A designed minibinder on the loop and helix of an acylphosphatase

A tyrosine on a loop, flanked by the positive charges of a neighbouring helix, is the most distinctive feature of this site. It belongs to an acylphosphatase from Thermodesulfobium, and the binder is a 67-residue helical minibinder. Every structure and verdict below is a prediction model's reading of the interface, not a measurement at the bench.

Target sequence: MTLYAKVIGKVQGVYFRAFTQKIARELDLRGTVRNLSDGSVEVVAVGEEEKINKLIKELKKGSPGSKVIDIEIKKDKHDLDFEDFKIVY
Starting binder sequence: MSERLRKIIEEDAKNYAKIYGMDTEEMKKKLEEVAGKREDELLKIYDEKPPDEALEILLEKGWLKVN

Predicted complex (target, then binder):
């Protein structure tokens, strides 16, 4: 399963990408996280649905100093091919 | 190590430790070890990048290791 999430709020400049990468790796998820030009954070995560749902719960809590206002979620049954969980620019 | 870099490490160790659930003094020691080997390179990173991006670079380069 592939998660496409757009995290909206005070989520840039607050270590949100490092936080996301740490959690995703702990959950054995692959994919990417990046800052978008509109101030949001994009998360693409691939793995088991149960683990993806746990990631979503952690994203809602957010990194220390963040304030998550909303998360736009899209799930797809097709697994994208990633080897690790990486921060991209 | 320069006073400027010492102040940066003092502040960033707190924030980095929170992200990784580590003791602040443990994270400070890790950053001091990076500075001991790569002071000029570390200063350049902090001159060019905000603290959260600097963390990402240190991890990508393998200079800072966390759990």
């Amino acid at each position: 399963m592939t998660l496409y999430a757009k995290v909206i709020g005070k989520v840039q400049g607050v270590y949100f990408r490092a936080f996301t990468q740490k959690i995703a790796r702990e959950l054995d998820l692959r994919g990417t996280v990046r800052n978008l030009s509109d101030g949001s954070v994009e998360v693409v995560a691939v793995g088991e649905e149960e683990k993806i749902n746990k990631l979503i719960k952690e994203l809602k809590k957010g990194s220390p100093g963040s304030k998550v206002i909303d998360i736009e979620i899209k799930k797809d049954k097709h697994d994208l091919d990633f080897e690790d969980f990486k921060i991209v620019y | 190590m320069s006073e400027r870099l010492r102040k940066i490490i003092e502040e960033d160790a707190k924030n980095y430790a929170k992200i990784y659930g580590m003791d602040t003094e443990e994270m400070k020691k890790k950053l001091e070890e990076v500075a001991g080997k790569r002071e000029d390179e570390l200063l350049k990173i902090y001159d060019e990048k905000p603290p959260d991006e600097a963390l990402e670079i240190l991890l990508e380069k393998g200079w800072l290791k966390v759990n």

The tyrosine is the target's Tyr15. Beside it lie Gly13 on the same loop and a helix carrying Arg17, Ala18, Phe19 and Lys22; Pro64, Ile87 and Tyr89 fill out the edges. Two binder helices cover this surface. In helix 1, Asn15, Tyr16 and Ile19 lie against the target's Tyr15, and Tyr20 lies against Lys22. In helix 4, Asp52 and Glu56 both pair with Arg17, while Leu55 sits on Tyr15. This design is the first baseline.

The first variant has serine in place of Asp12 and lysine in place of Tyr20, both in helix 1. Asp12 only grazes the target's Tyr15, whereas Tyr20 rests on Lys22. Together the replacements are predicted to be strongly harmful, and the model no longer places the binder with confidence. A likely contributor is the new lysine, which would bring a positive charge to the target's own Lys22. The baseline is unchanged.

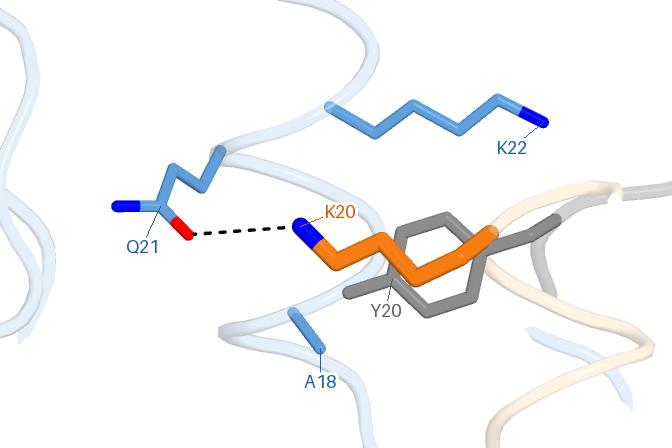
Lysine in place of binder Tyr20, near the target's Ala18, Gln21 and Lys22, with the old side chain in gray, the new one in orange and the target's residues in blue. In every panel, a dashed line is a polar contact in that particular model; the description keeps to bonds found in a majority of the models.

Next comes a single replacement, phenylalanine in place of Ile19. This helix 1 isoleucine touches the target's Tyr15, Ala18 and Pro64. The change is predicted to be strongly harmful, again with no reliable placement. Phenylalanine is larger than isoleucine, so the likely trouble is a lack of room. The baseline stays.

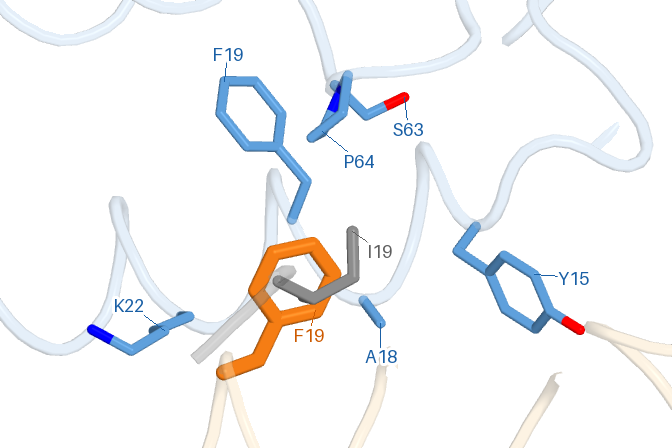
Phenylalanine in place of binder Ile19, near the target's Tyr15, Ala18, Phe19 and Pro64.

Another variant combines leucine in place of Tyr16, leucine in place of Ile19, tyrosine in place of Pro51 and methionine in place of Asp52. Tyr16 and Ile19 both contact the target's Tyr15, and Pro51 brushes it. Asp52 does more: it hydrogen-bonds to the backbone of Gly13 and forms a salt bridge with Arg17. The set is predicted to be strongly harmful, with the binding pose lost. Uncharged methionine cannot pair with Arg17, which probably contributes, but the four changes cannot be separated. The baseline holds.

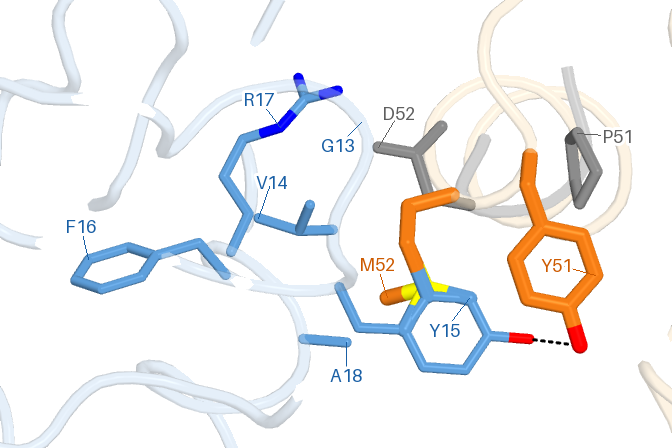
Methionine in place of binder Asp52 and tyrosine in place of Pro51, near the target's Gly13, Tyr15 and Arg17.

Tryptophan in place of Tyr16 is then tried alone, at the helix 1 position that lies against the target's Tyr15. It is predicted to be harmful, plainly though not drastically. The tryptophan still lies against Tyr15, so the contacts do not explain the loss. The baseline is kept.

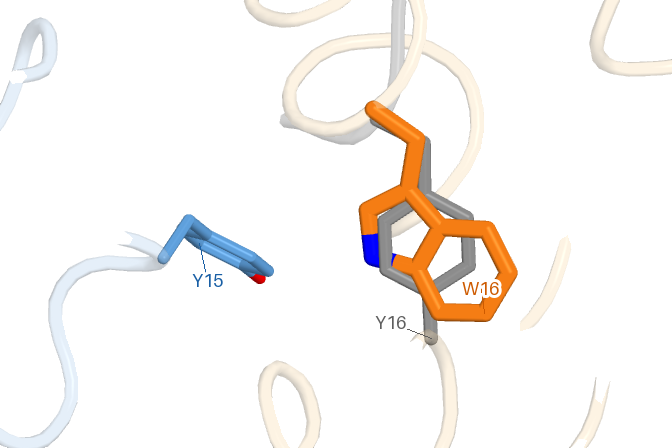
Tryptophan in place of binder Tyr16, near the target's Tyr15.

The following variant carries valine in place of Ile19, phenylalanine in place of Tyr20, isoleucine in place of Val34 and glutamate in place of Asp52. The old residues at 19, 20 and 52 make the contacts already described; Val34, in helix 2, makes none. The combination is predicted to be helpful, and all four replacements enter the baseline. Val19 touches the target's Tyr15 and Phe19, Phe20 reaches Ala18 as well as Lys22, and Leu55 gains Ala18. Glu52 keeps the salt bridge with Arg17 and now hydrogen-bonds to the backbone of both Gly13 and Tyr15. The longer acid may suit this spot, although no single change can be given the credit.

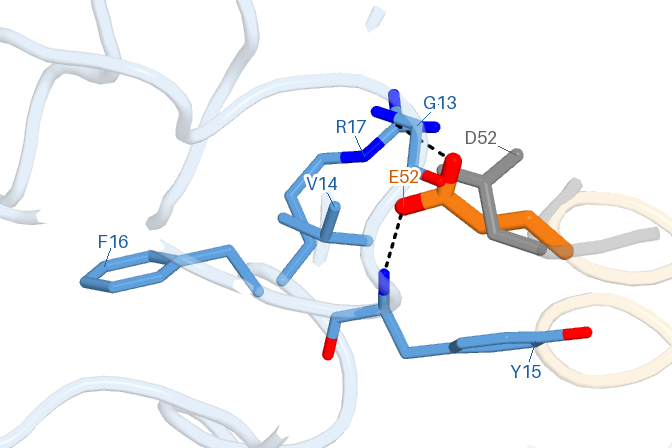
Glutamate in place of binder Asp52, near the target's Gly13, Val14, Tyr15 and Arg17.

From this baseline, one variant puts aspartate in place of Phe20 and valine in place of Leu55. Phe20 covers the target's Ala18 and Lys22; Leu55, in helix 4, covers Tyr15 and Ala18. The pair is predicted to be strongly harmful. Asp20 keeps Lys22 but loses Ala18, and Val55 retains only a slight touch on Tyr15, while binder Asp12 gains a hydrogen bond to Tyr15. The smaller nonpolar surface is a plausible reason. Neither replacement is kept.

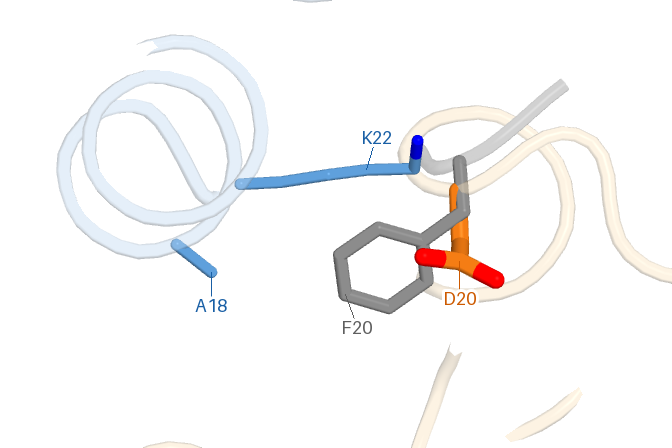
Aspartate in place of binder Phe20, near the target's Ala18 and Lys22.

Two helix 4 residues at the margin change next: glutamine in place of Glu53, which lightly touches the target's Arg17, and phenylalanine in place of Leu59, which lightly touches Ala18 and Gln21. This variant is predicted to be strongly harmful. Gln53 moves onto Tyr89, and Phe59 loses its target contacts. These modest shifts do not account for so large a drop. The baseline remains.

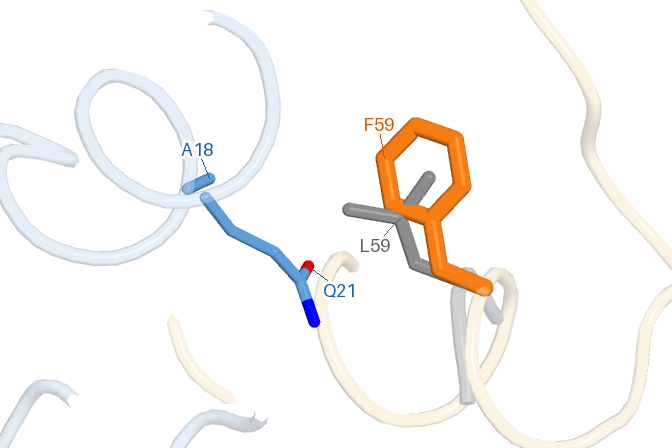
Phenylalanine in place of binder Leu59, near the target's Ala18 and Gln21.

A broader variant has tyrosine in place of Phe20, glutamate in place of Leu55, lysine in place of Glu56 and threonine in place of Val66. Phe20 and Leu55 supply nonpolar contact, Glu56 pairs with the target's Arg17, touches Ile87 and hydrogen-bonds to Tyr89, and Val66 brushes Lys22. The prediction is strongly harmful, without a dependable pose. Lysine at 56 would set positive charge against Arg17, a probable part of the problem. All four are dropped.

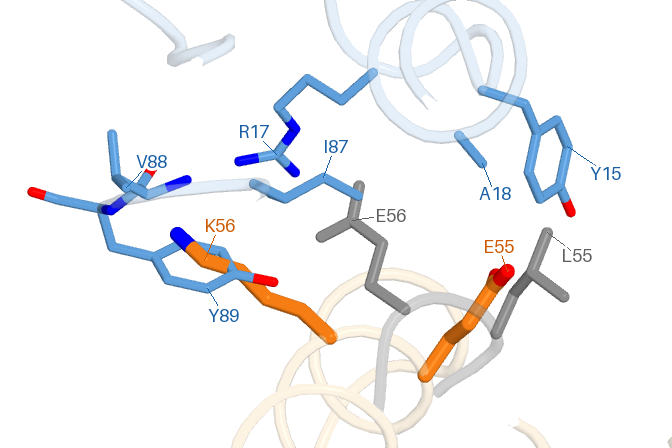
Lysine in place of binder Glu56 and glutamate in place of Leu55, laid onto the earlier design's pose, near the target's Tyr15, Arg17, Ile87 and Tyr89.

In the next variant, lysine stands in place of Arg6 and of Glu10, glutamate in place of Pro51, and aspartate in place of Glu52. Residues 6 and 10 are away from the target, Pro51 skims Tyr15, and Glu52 holds Arg17 and the loop backbone. The set is predicted to be strongly harmful. Glu51 gains a hydrogen bond to the target's Tyr15, but Asp52 keeps only its salt bridge and its contact with Gly13 and Tyr15, losing both backbone hydrogen bonds; Phe20 also loses Ala18. The shorter acid may hold the loop less well, though other changes accompany it. The baseline stands.

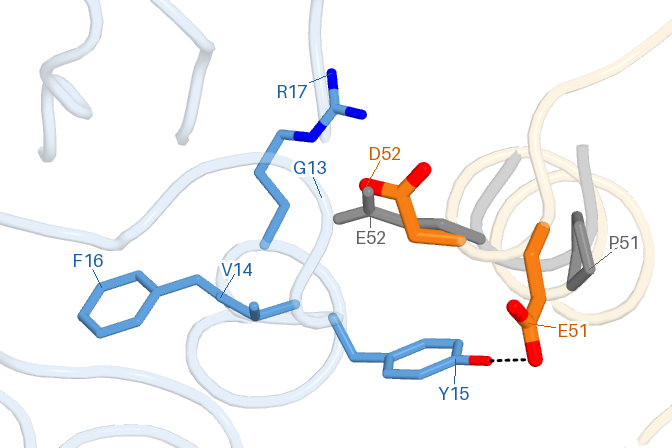
Aspartate in place of binder Glu52 and glutamate in place of Pro51, near the target's Gly13, Tyr15 and Arg17.

Arginine in place of Phe20 and lysine in place of Glu52 form another pair. Phe20 lies on the target's Ala18 and Lys22, and Glu52 faces Arg17 and the loop. Together they are predicted to be strongly harmful, and the pose dissolves. Both introduce positive charge beside a positive target residue, so repulsion is the likely reason. Neither is carried forward.

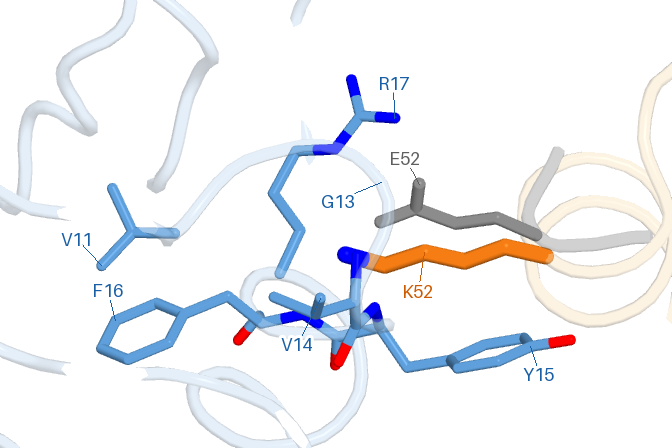
Lysine in place of binder Glu52, laid onto the earlier design's pose, near the target's Gly13, Tyr15 and Arg17.

A lone replacement follows, serine in place of Asp23, on a binder loop that does not contact the target. It is predicted to be helpful and joins the baseline. Ser23 makes no target contact either, so the interface offers no explanation.

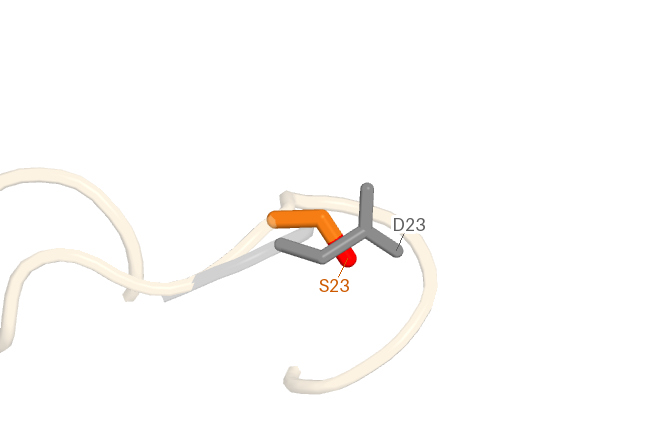
Serine in place of binder Asp23, with no target residue close enough to be drawn.

The next variant joins arginine in place of Lys18, aspartate in place of Glu53, glutamine in place of Leu55 and leucine in place of Glu56. Lys18 touches the target's Pro64, Glu53 skims Arg17, Leu55 covers Tyr15, and Glu56 bonds with Arg17 and Tyr89. The group is predicted to be strongly harmful, with no trustworthy placement. Leucine at 56 cannot form the salt bridge, which may matter, but the other three changes blur the picture. The baseline is untouched.

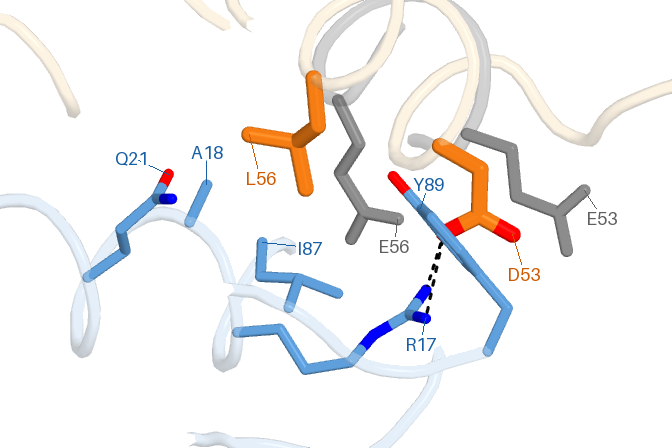
Leucine in place of binder Glu56 and aspartate in place of Glu53, near the target's Arg17, Ala18, Ile87 and Tyr89.

Then glutamine replaces Val19, tyrosine replaces Phe20, lysine replaces Glu52 and tyrosine replaces Glu53. Val19 touches the target's Tyr15, Ala18 and Phe19, Phe20 covers Ala18 and Lys22, Glu52 hydrogen-bonds to the loop backbone, and Glu53 grazes Arg17. This variant is predicted to be strongly harmful, and its pose is not credible. Losing the acid at 52 for a positive charge near Arg17 is a likely factor, though not an isolated one. The baseline carries on.

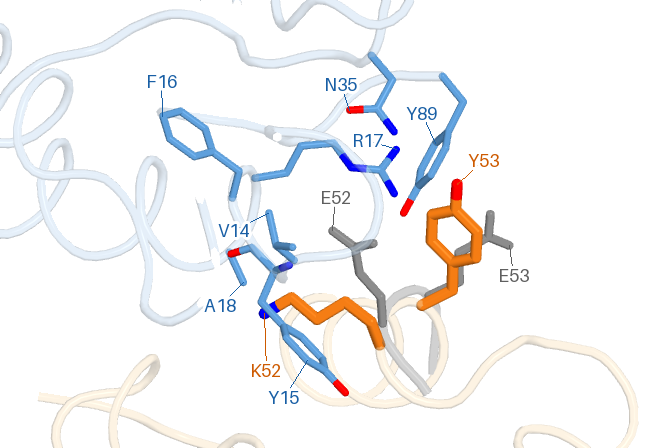
Lysine in place of binder Glu52 and tyrosine in place of Glu53, laid onto the earlier design's pose, near the target's Tyr15, Arg17 and Tyr89.

Helix 1 is revisited with lysine in place of Asp12, which has no target contact in this baseline, and tryptophan in place of Tyr16, which lies on the target's Tyr15. The pair is predicted to be helpful, and both enter the baseline. Trp16 stays on Tyr15 and adds a hydrogen bond to it; Lys12 touches nothing on the target. Val66 gains Lys22, while Asn15 loses Tyr15, Val19 loses Ala18, and Glu56 keeps its salt bridge but less of its other contact with Arg17. Tryptophan alone was predicted harmful in the first baseline, so its value appears to depend on the surrounding sequence, and the contacts do not show why.

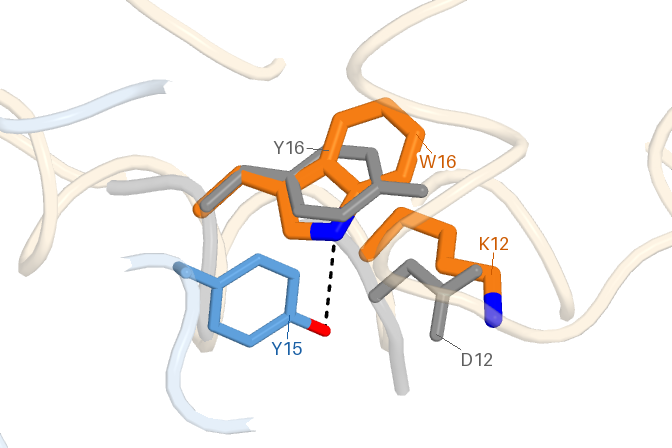
Tryptophan in place of binder Tyr16 and lysine in place of Asp12, near the target's Tyr15.

Methionine in place of Glu56 tests that helix 4 position by itself. The glutamate has its salt bridge with the target's Arg17, a hydrogen bond to Tyr89 and contact with Ile87. The replacement is predicted to be strongly harmful. Met56 still touches all three residues, but the salt bridge and hydrogen bond are gone; Leu55 also loses Ala18, and Glu60 loses its salt bridge with Lys86. Contact without charge seems insufficient here. Glu56 stays in the baseline.

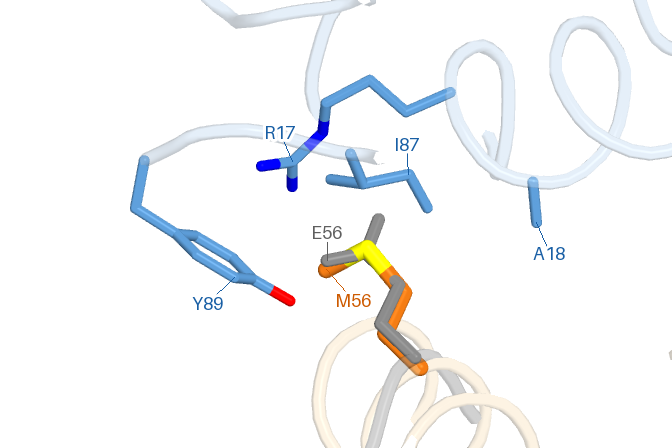
Methionine in place of binder Glu56, near the target's Arg17, Ala18, Ile87 and Tyr89.

Another variant pairs arginine in place of Trp16 with alanine in place of Val66. Trp16 lies on and hydrogen-bonds to the target's Tyr15, and Val66, near the binder's end, covers Lys22. The two are predicted to be strongly harmful, leaving no confident placement. Alanine offers less nonpolar surface than valine, and arginine gives up the indole ring; either could contribute. The baseline keeps both original residues.

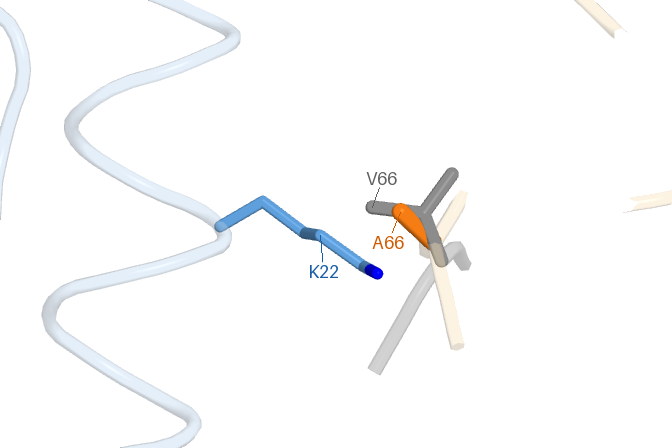
Alanine in place of binder Val66, laid onto the earlier design's pose, near the target's Lys22.

One more variant has glycine in place of Glu52, arginine in place of Leu55, lysine in place of Glu56 and leucine in place of Asn67. The two glutamates pair with the target's Arg17, Leu55 covers Tyr15 and Ala18, and Asn67 hydrogen-bonds to the backbone of Lys22 and touches Arg25. The set is predicted to be strongly harmful, with the pose lost. Removing both acids facing Arg17 is a likely cause, though the other changes may add to it. None is adopted.

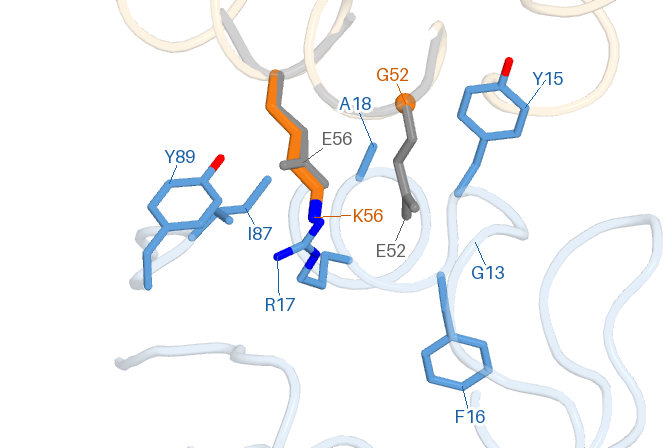
Glycine in place of binder Glu52 and lysine in place of Glu56, laid onto the earlier design's pose, near the target's Tyr15, Arg17, Ile87 and Tyr89.

The best design is therefore the baseline with Lys12, Trp16, Val19, Phe20, Ser23, Ile34 and Glu52, and it is predicted to be far better than the starting binder.

Final binder sequence: MSERLRKIIEEKAKNWAKVFGMSTEEMKKKLEEIAGKREDELLKIYDEKPPEEALEILLEKGWLKVN

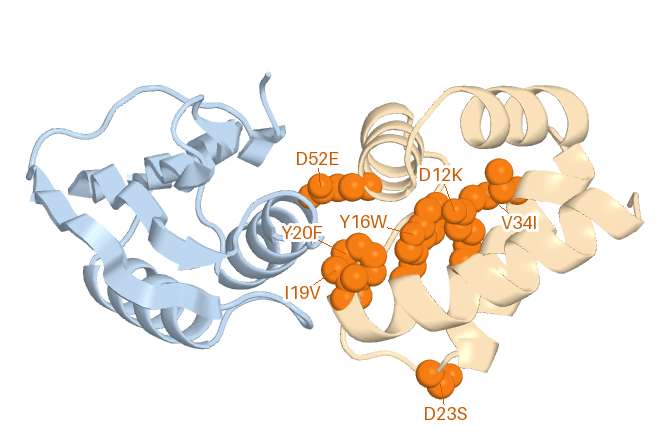
The whole final complex, with the target in pale blue, the binder in pale orange and the side chains that differ from the start as orange spheres.

What the predictions favor at this site is acid facing Arg17 and nonpolar or aromatic surface around Tyr15. The clearest case is position 56, where glutamate serves best: methionine fails even alone, and leucine and lysine fail in company. At position 52 glutamate is favored, aspartate looks second best, and methionine, lysine and glycine all appear in failed sets. Position 55 seems to want leucine, since valine, glutamine, glutamate and arginine all accompany losses, though never alone.

In helix 1, position 19 favors a compact valine; phenylalanine alone fails there. Position 20 favors phenylalanine over Lys22 and Ala18, while charged replacements and even tyrosine occur only in failed combinations. Position 16 wants an aromatic residue, with tryptophan favored only in the later sequence. At the binder's end, Val66 and Asn67 are best left alone, on weaker evidence. Above all, the predictions advise against placing positive charge beside Arg17 or Lys22. The gain from Ser23 is a reminder that residues away from the interface can matter for reasons the contacts do not reveal.